The target was a DUF86 domain-containing protein from Microbacteriaceae.

Target sequence: MTHEFDRTDALLADIRDLVRHANLITARGREVFFDRADRTQQLAAKAIVIDLQAAVERLPEGYRDRHPEVAWAELQAMRNYLANDYANTDYQIVWNTLVTDFPRLLVQLGIA

Starting antibody Fv, numbered sequentially along each chain: VH: EVQLQQSGTVLARPGTSVKMSCKASGYIFIIYSIHWVKQRPGQGLEWIGSILPFNGKTNYKQKFKGKAKLTAVTSASTAYMEVNSLTNEDSAVYYCTRRDLTGTLAYWGQGTLVTVSA VL: DIQMTQTTSSLSASLGDRVTIGCRASQDVGLALNWYQQKPDGAVRLLIYYADRLASGVPSRFSGSGSGTHFSLTISNLEQEDIGTYFCHQYYSRVLTFGSGTKLEIK

Structure prediction before any mutation:
Amino acid sequence: MTHEFDRTDALLADIRDLVRHANLITARGREVFFDRADRTQQLAAKAIVIDLQAAVERLPEGYRDRHPEVAWAELQAMRNYLANDYANTDYQIVWNTLVTDFPRLLVQLGIA
Amino acid sequence: EVQLQQSGTVLARPGTSVKMSCKASGYIFIIYSIHWVKQRPGQGLEWIGSILPFNGKTNYKQKFKGKAKLTAVTSASTAYMEVNSLTNEDSAVYYCTRRDLTGTLAYWGQGTLVTVSA
Amino acid sequence: DIQMTQTTSSLSASLGDRVTIGCRASQDVGLALNWYQQKPDGAVRLLIYYADRLASGVPSRFSGSGSGTHFSLTISNLEQEDIGTYFCHQYYSRVLTFGSGTKLEIK
Repeated sequence: MTHEFDRTDALLADIRDLVRHANLITARGREVFFDRADRTQQLAAKAIVIDLQAAVERLPEGYRDRHPEVAWAELQAMRNYLANDYANTDYQIVWNTLVTDFPRLLVQLGIA
Repeated sequence: EVQLQQSGTVLARPGTSVKMSCKASGYIFIIYSIHWVKQRPGQGLEWIGSILPFNGKTNYKQKFKGKAKLTAVTSASTAYMEVNSLTNEDSAVYYCTRRDLTGTLAYWGQGTLVTVSA
Repeated sequence: DIQMTQTTSSLSASLGDRVTIGCRASQDVGLALNWYQQKPDGAVRLLIYYADRLASGVPSRFSGSGSGTHFSLTISNLEQEDIGTYFCHQYYSRVLTFGSGTKLEIK
């Protein structure tokens, strides 16, 4: 009957797992990420960012209301940019998101 | 690498308007909100409001509604603030700052000094 | 609006000292509290975010603590470059507010 708690916990676990994979990418280093001959890390990172922000948007409204400090609108804007940009993605933005924003977001959500 | 370059010092008369700019570089302009902060001489920081260029939505502190107008031109990666009906109380340094995805105002412009005098 | 109070408006300390600057919120802001340094030339720099997290590039002699309504910034081993004004800032509510600031001078 506490379906909201079950869904919230599952989404938070998904977010933590996505960030764990992002950490594998960043741990391989910037040189590997920006290798022009091998775009595998960039494509994986883009997918992770899109999926993580989608999971964040699916968090229940009650949960999001308890975290008004999170930049919910900017998160939506980032996902829309990445998902709808047929042109080149700016992978410096993707890299900065993985390195800076994701660790901070986990702290804010209490799942670091 | 993220930079916010603000327009220069303004000397203005009471009752007029001033429009100042904040040109952003080093990031994708439309996905991060730009916030504006006022600092009168010798005083603290006061939040004015914000704009998210992605959808043009603005938020204002109540005392600045109708007093300040925030806009953004995405093709120029530039946010603007217009302050109308200037009085001596509007003499201040005005900062633009970018909010990151965590809600933190992490990147700041150098400030625009506005001096209002008769 | 959430009022942020810094009761100490200025303080003077010696090189190498440890100082603590306090900040009180008029209502519970959880951990949504940042500390900023404003240099004498007006430049503003994030020091601490989310109450106690050190911002990138900030020396480890800066630390933050607290939650809810009471917060502090500690600067250990003061250096000449630490001259400036320190502001707390809450971003819990949609209307953002700052403390009045604490000016730090080195004797």

All structures and effects reported here are predictions from a structural model, and none has been verified by measurement.

The first mutant combined VH L52->W + VH D100->H + VL R53->L + VL Y91->L. In the starting design, VH D100 formed a salt bridge with target R104, while VH L52, VL R53 and VL Y91 lay against target A73, V107 and E69, respectively. Predicted affinity was much lower, and the starting design remained the current lead. The model could not place the mutant reliably, so the loss could not be traced to any one substitution.

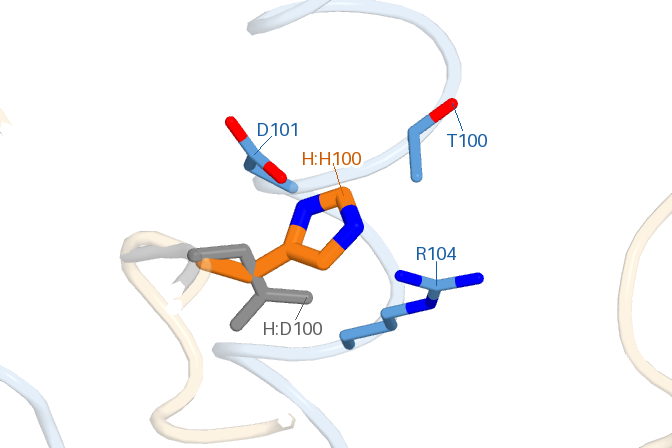
VH D100->H is shown with target T100, D101 and R104, with the old side chain in gray, the new one in orange and target residues in blue. In every panel, a dashed line is a polar contact in that particular model; some don't hold up in repeat predictions, and the text doesn't count them.

VH Y32->S + VH L52->V shortened two side chains, a tyrosine that grazed target E74, M78 and I93 and the leucine on target A73. This mutant was predicted to bind more weakly and was dropped. Its binding geometry was uncertain, but the smaller residues may have left space unfilled.

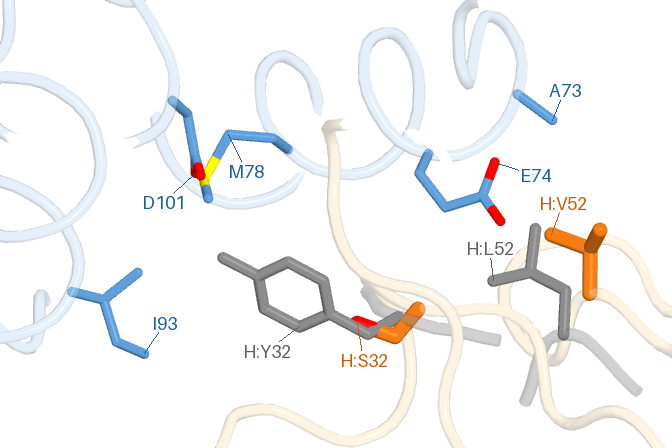
VH L52->V and VH Y32->S are shown with target A73, E74, M78, I93 and D101.

Next came VH L52->K + VH T102->L + VL Y49->W + VL Y50->Q. Apart from the leucine on target A73, these involved one patch: VH T102 and VL Y49 touched target R104, VL Y50 touched target V107 and Q108, and both VH T102 and VL Y50 made hydrogen bonds to that glutamine. Predicted affinity fell, leaving the lead unchanged. No dependable complex emerged, though larger side chains may have crowded target R104.

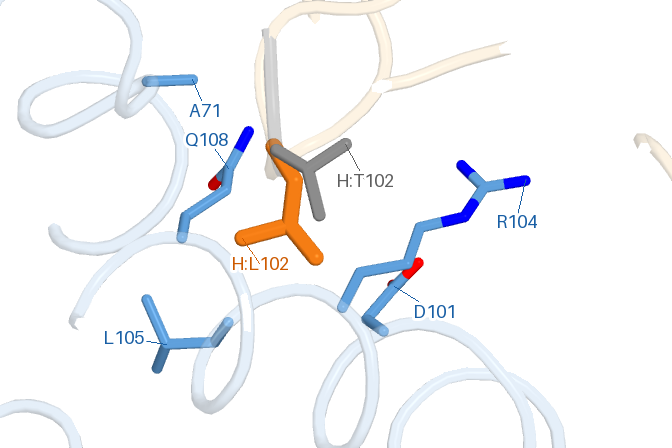
VH T102->L is shown with target A71, D101, R104, L105 and Q108.

VH R99->S + VH D100->N + VH L101->Y + VL Y49->W centered on CDR-H3. VH R99 and D100 formed salt bridges with target E74 and R104, VH L101 nestled against target E74, L75 and D101, and VL Y49 flanked target R104. The mutant was predicted to bind more weakly and was set aside. Its contacts were unresolved, but removing both salt bridges while enlarging the neighboring leucine was a plausible cause.

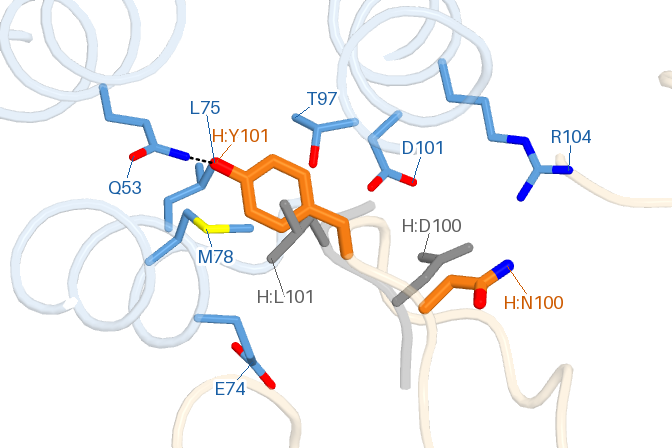
VH L101->Y and VH D100->N are shown with target Q53, E74, L75, M78, T97, D101 and R104.

In VH L52->F + VH F54->Y + VH T104->I + VL Y92->R, the threonine had no lasting contact. VH L52 touched target A73, VH F54 target A77 and N80, and VL Y92 target P68. Predicted affinity was higher, and this became the current lead. VH F52 reached target E74 as well as A73, VH Y54 hydrogen-bonded to target N80, and VH I104 brushed target R104 and Q108. VL R92 stayed on target P68 and added a salt bridge to E69 and a hydrogen bond to the R66 backbone. Nearby, VL Y91 gained a hydrogen bond to target Q108. Broader packing and new polar contacts probably helped, although their shares could not be separated.

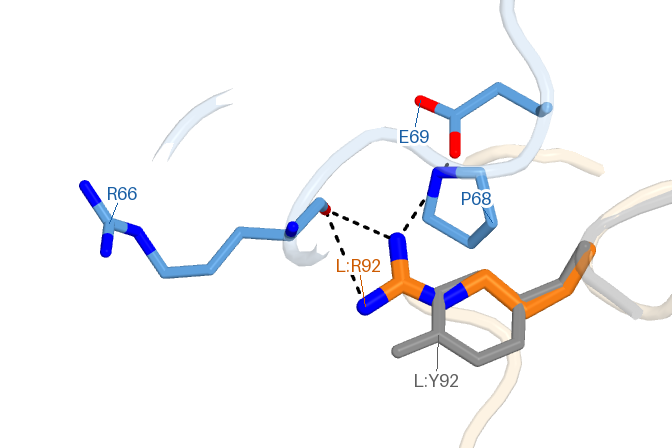
VL Y92->R is shown with target R66, P68 and E69.

That lead received VH Y27->W + VH R99->L + VL Y50->D + VL R92->I. VH Y27 only skimmed target I93, the two arginines paired with target E74 and E69, and VL Y50 covered target V107 and Q108. The mutant was predicted to bind far more weakly and was discarded. The model gave no trustworthy arrangement. Removing two positive charges and adding a negative one may have suited this glutamate-bearing surface poorly.

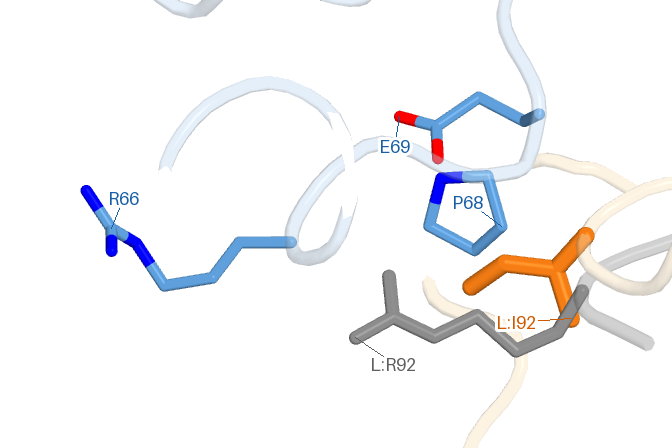
VL R92->I is shown with target R66, P68 and E69.

VH S33->Y + VL Y91->W enlarged two hydrogen-bonding residues. The serine bonded to target E74, and the tyrosine bonded to target Q108 while resting on E69. Predicted affinity was much lower, so the lead stood. No new contacts could be assigned, but bulkier rings could have disrupted closely fitted hydrogen bonds.

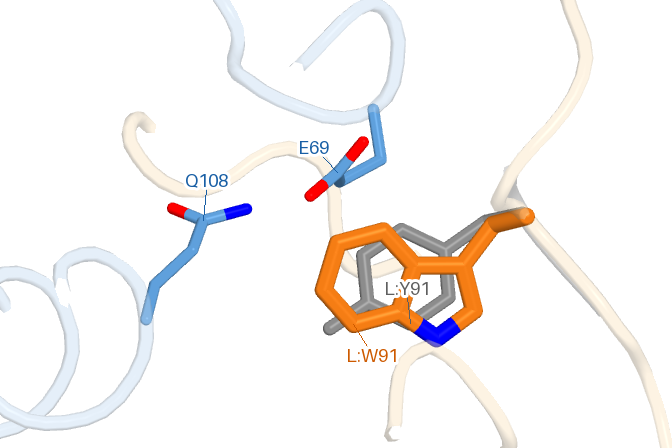
VL Y91->W is shown with target E69 and Q108.

VH Y27->L + VH Y54->R + VL Y49->K + VL R53->D replaced residues touching, in order, target I93, A77 with N80, R104, and V107. This combination was predicted to bind much more weakly and was not kept. Its placement was unreliable, although a lysine beside target R104 could have caused charge repulsion.

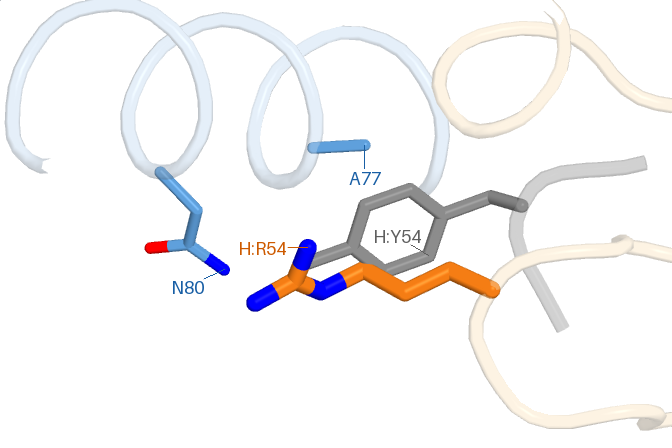
VH Y54->R is shown with target A77 and N80.

In VH I31->V + VH D100->L, the isoleucine had rested on target A77 and M78. The aspartate had paired with target R104 but also sat near the negatively charged target D101. Predicted affinity rose, making this the current lead. VH V31 touched target A77, M78 and Y81, and VH L100 lay against target R104. VH Y32 gained a hydrogen bond to target D101, while VH Y54 lost its bond to target N80. Replacing repulsion with nonpolar contact may have outweighed the lost salt bridge, though the valine could also have contributed.

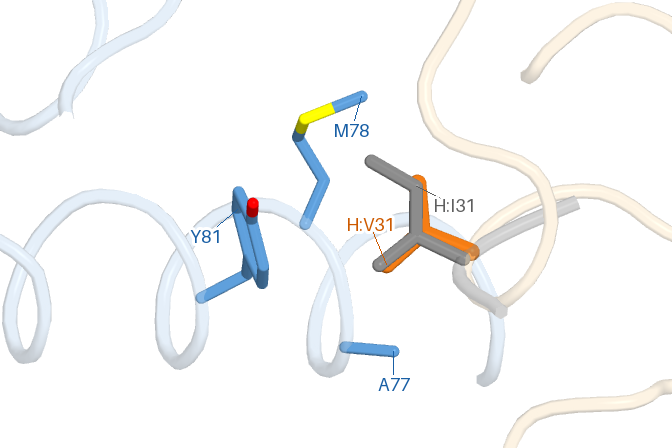
VH I31->V is shown with target A77, M78 and Y81.

The single substitution VH T102->A trimmed a residue that touched target R104, L105 and Q108 and made a backbone hydrogen bond to Q108. The mutant was predicted to bind more tightly and took over as lead. Alanine kept that bond and the packing on target R104 and L105. VH L100 now touched target D101, and VH L101 formed a backbone hydrogen bond to it. The smaller side chain probably let CDR-H3 settle more snugly.

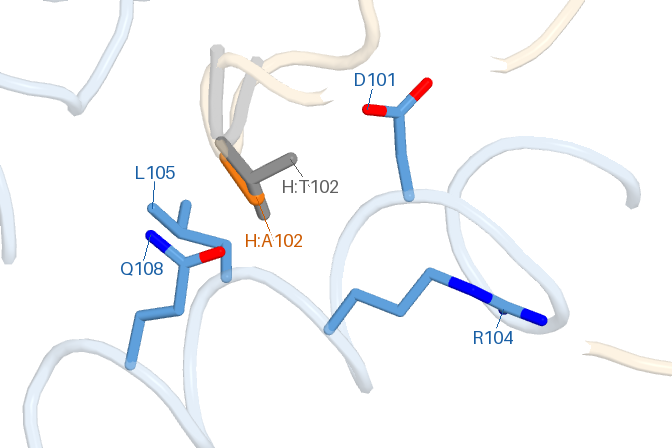
VH T102->A is shown with target D101, R104, L105 and Q108.

VH Y27->I + VH L100->F + VL Y49->F + VL Y91->F followed. The first three residues contacted target I93 (faintly), D101 and R104, respectively, and VL Y91 touched target E69 and hydrogen-bonded to Q108. Predicted affinity dropped sharply, and the lead was retained. The structure was too uncertain to interpret, but losing the VL Y91 hydroxyl or crowding VH position 100 could have been responsible.

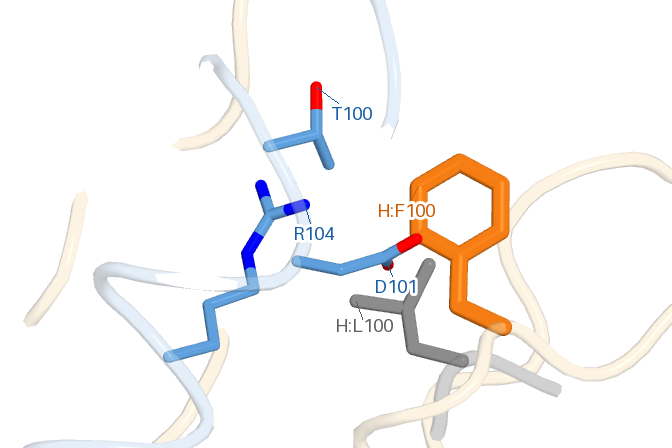
VH L100->F is shown with target T100, D101 and R104.

VL R92->H alone replaced the arginine that engaged target P68, E69 and the R66 backbone. Predicted affinity was essentially unchanged, and arginine was kept. Histidine only brushed target P68 and E69, suggesting that the arginine's salt bridge and hydrogen bond added little, as often happens when water competes for such contacts.

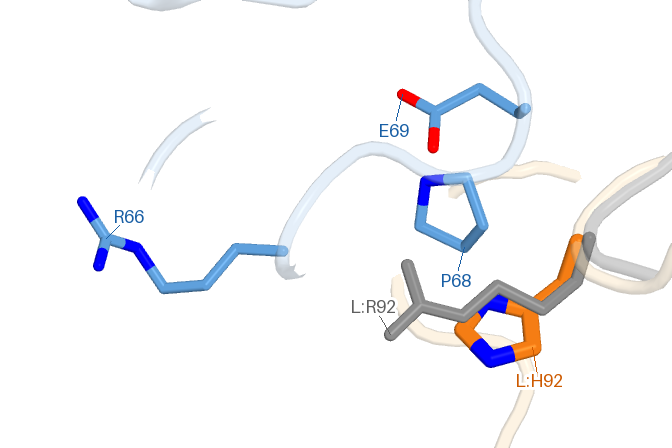
VL R92->H is shown with target R66, P68 and E69.

VH A102->F put a ring in place of the methyl group beside target R104 and L105. The mutant was predicted to bind far more weakly and was rejected. Phenylalanine touched more of the target, spanning D101, R104, L105 and Q108, but the backbone hydrogen bond to Q108 disappeared, as did a salt bridge between VH R98 and target D101. The ring probably pushed the loop out of position, consistent with alanine outperforming threonine here.

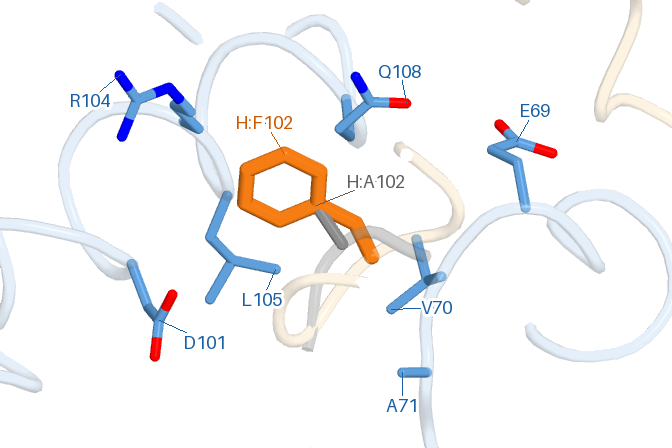
VH A102->F is shown with target E69, V70, A71, D101, R104, L105 and Q108.

The next mutant was VH I28->V + VH Y32->F + VH Y54->D + VL A55->D. VH I28 touched target M78, Y81 and I93, and VH Y32 touched target M78 and hydrogen-bonded to D101. VH Y54 lay on target A77, while VL A55 scarcely reached target R104. Predicted affinity was higher, and the mutant became the current lead. VL D55 formed a salt bridge with target R104, VH F32 packed against target E74 and M78, and VH V28 retained target Y81 and I93. VH D54 made no persistent contact. The new charge pair was a plausible source of the gain, but it was not tested alone.

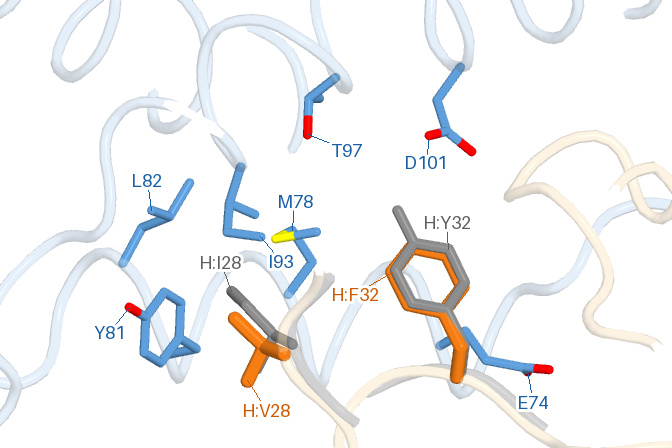
VH Y32->F and VH I28->V are shown with target E74, M78, Y81, L82, I93, T97 and D101.

VH F32->Y + VH F52->L + VH L100->D + VL R92->Y restored four starting residues. In the lead, VH F32 touched target E74 and M78, VH F52 target A73 and E74, VH L100 target T100 and D101, and VL R92 target P68. The mutant was predicted to bind more weakly, so the lead was kept. VH Y32 regained its hydrogen bond to target D101 and VH D100 its salt bridge to target R104. However, the aspartate again sat near target D101, VH L101 lost its backbone bond there, and neither VH Y32 nor L52 packed on target E74. Repulsion and reduced packing probably outweighed the recovered bonds.

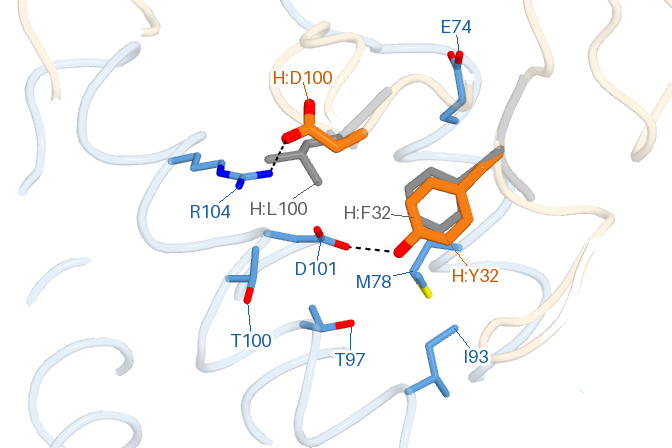
VH F32->Y and VH L100->D are shown with target E74, M78, I93, T97, T100, D101 and R104.

The best design overall was therefore the lead produced by VH I28->V + VH Y32->F + VH Y54->D + VL A55->D. It was predicted to bind far more tightly than the starting antibody, with a confidently modelled interface.

Final sequence: VH: EVQLQQSGTVLARPGTSVKMSCKASGYVFIVFSIHWVKQRPGQGLEWIGSIFPDNGKTNYKQKFKGKAKLTAVTSASTAYMEVNSLTNEDSAVYYCTRRLLAGILAYWGQGTLVTVSA VL: DIQMTQTTSSLSASLGDRVTIGCRASQDVGLALNWYQQKPDGAVRLLIYYADRLDSGVPSRFSGSGSGTHFSLTISNLEQEDIGTYFCHQYRSRVLTFGSGTKLEIK

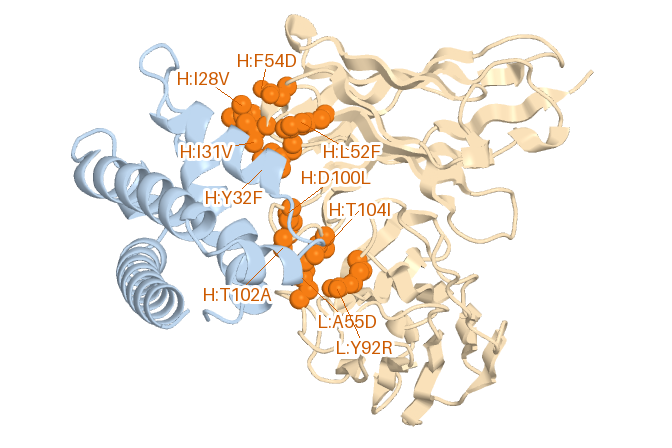
The whole final complex is shown with the target in pale blue, the antibody in pale orange and side chains that differ from the start as orange spheres.

The predictions favored a closely fitted CDR-H3, with arginines at VH 98 and 99 pairing with target D101 and E74, leucines at VH 100 and 101, and a small residue at VH 102. Alanine there had the clearest support, since it was tested alone. Around this core, they favored valines at VH 28 and 31 and phenylalanines at VH 32 and 52 along target A73 to Y81, with VH S33 bonding to target E74. Tyrosines at VL 49, 50 and 91 and aspartate at VL 55 complemented target R104 and Q108, although these preferences rested on combined substitutions. VL 92 accepted either arginine or histidine.

The predictions argued most directly against bulk at VH 102 and, less certainly, against an acid at VH 100, enlarging VH S33 or replacing VH R99 or VL Y91. They favored offering target R104 a negative partner from VL 55, while keeping a neutral side chain at VH 100 beside target D101.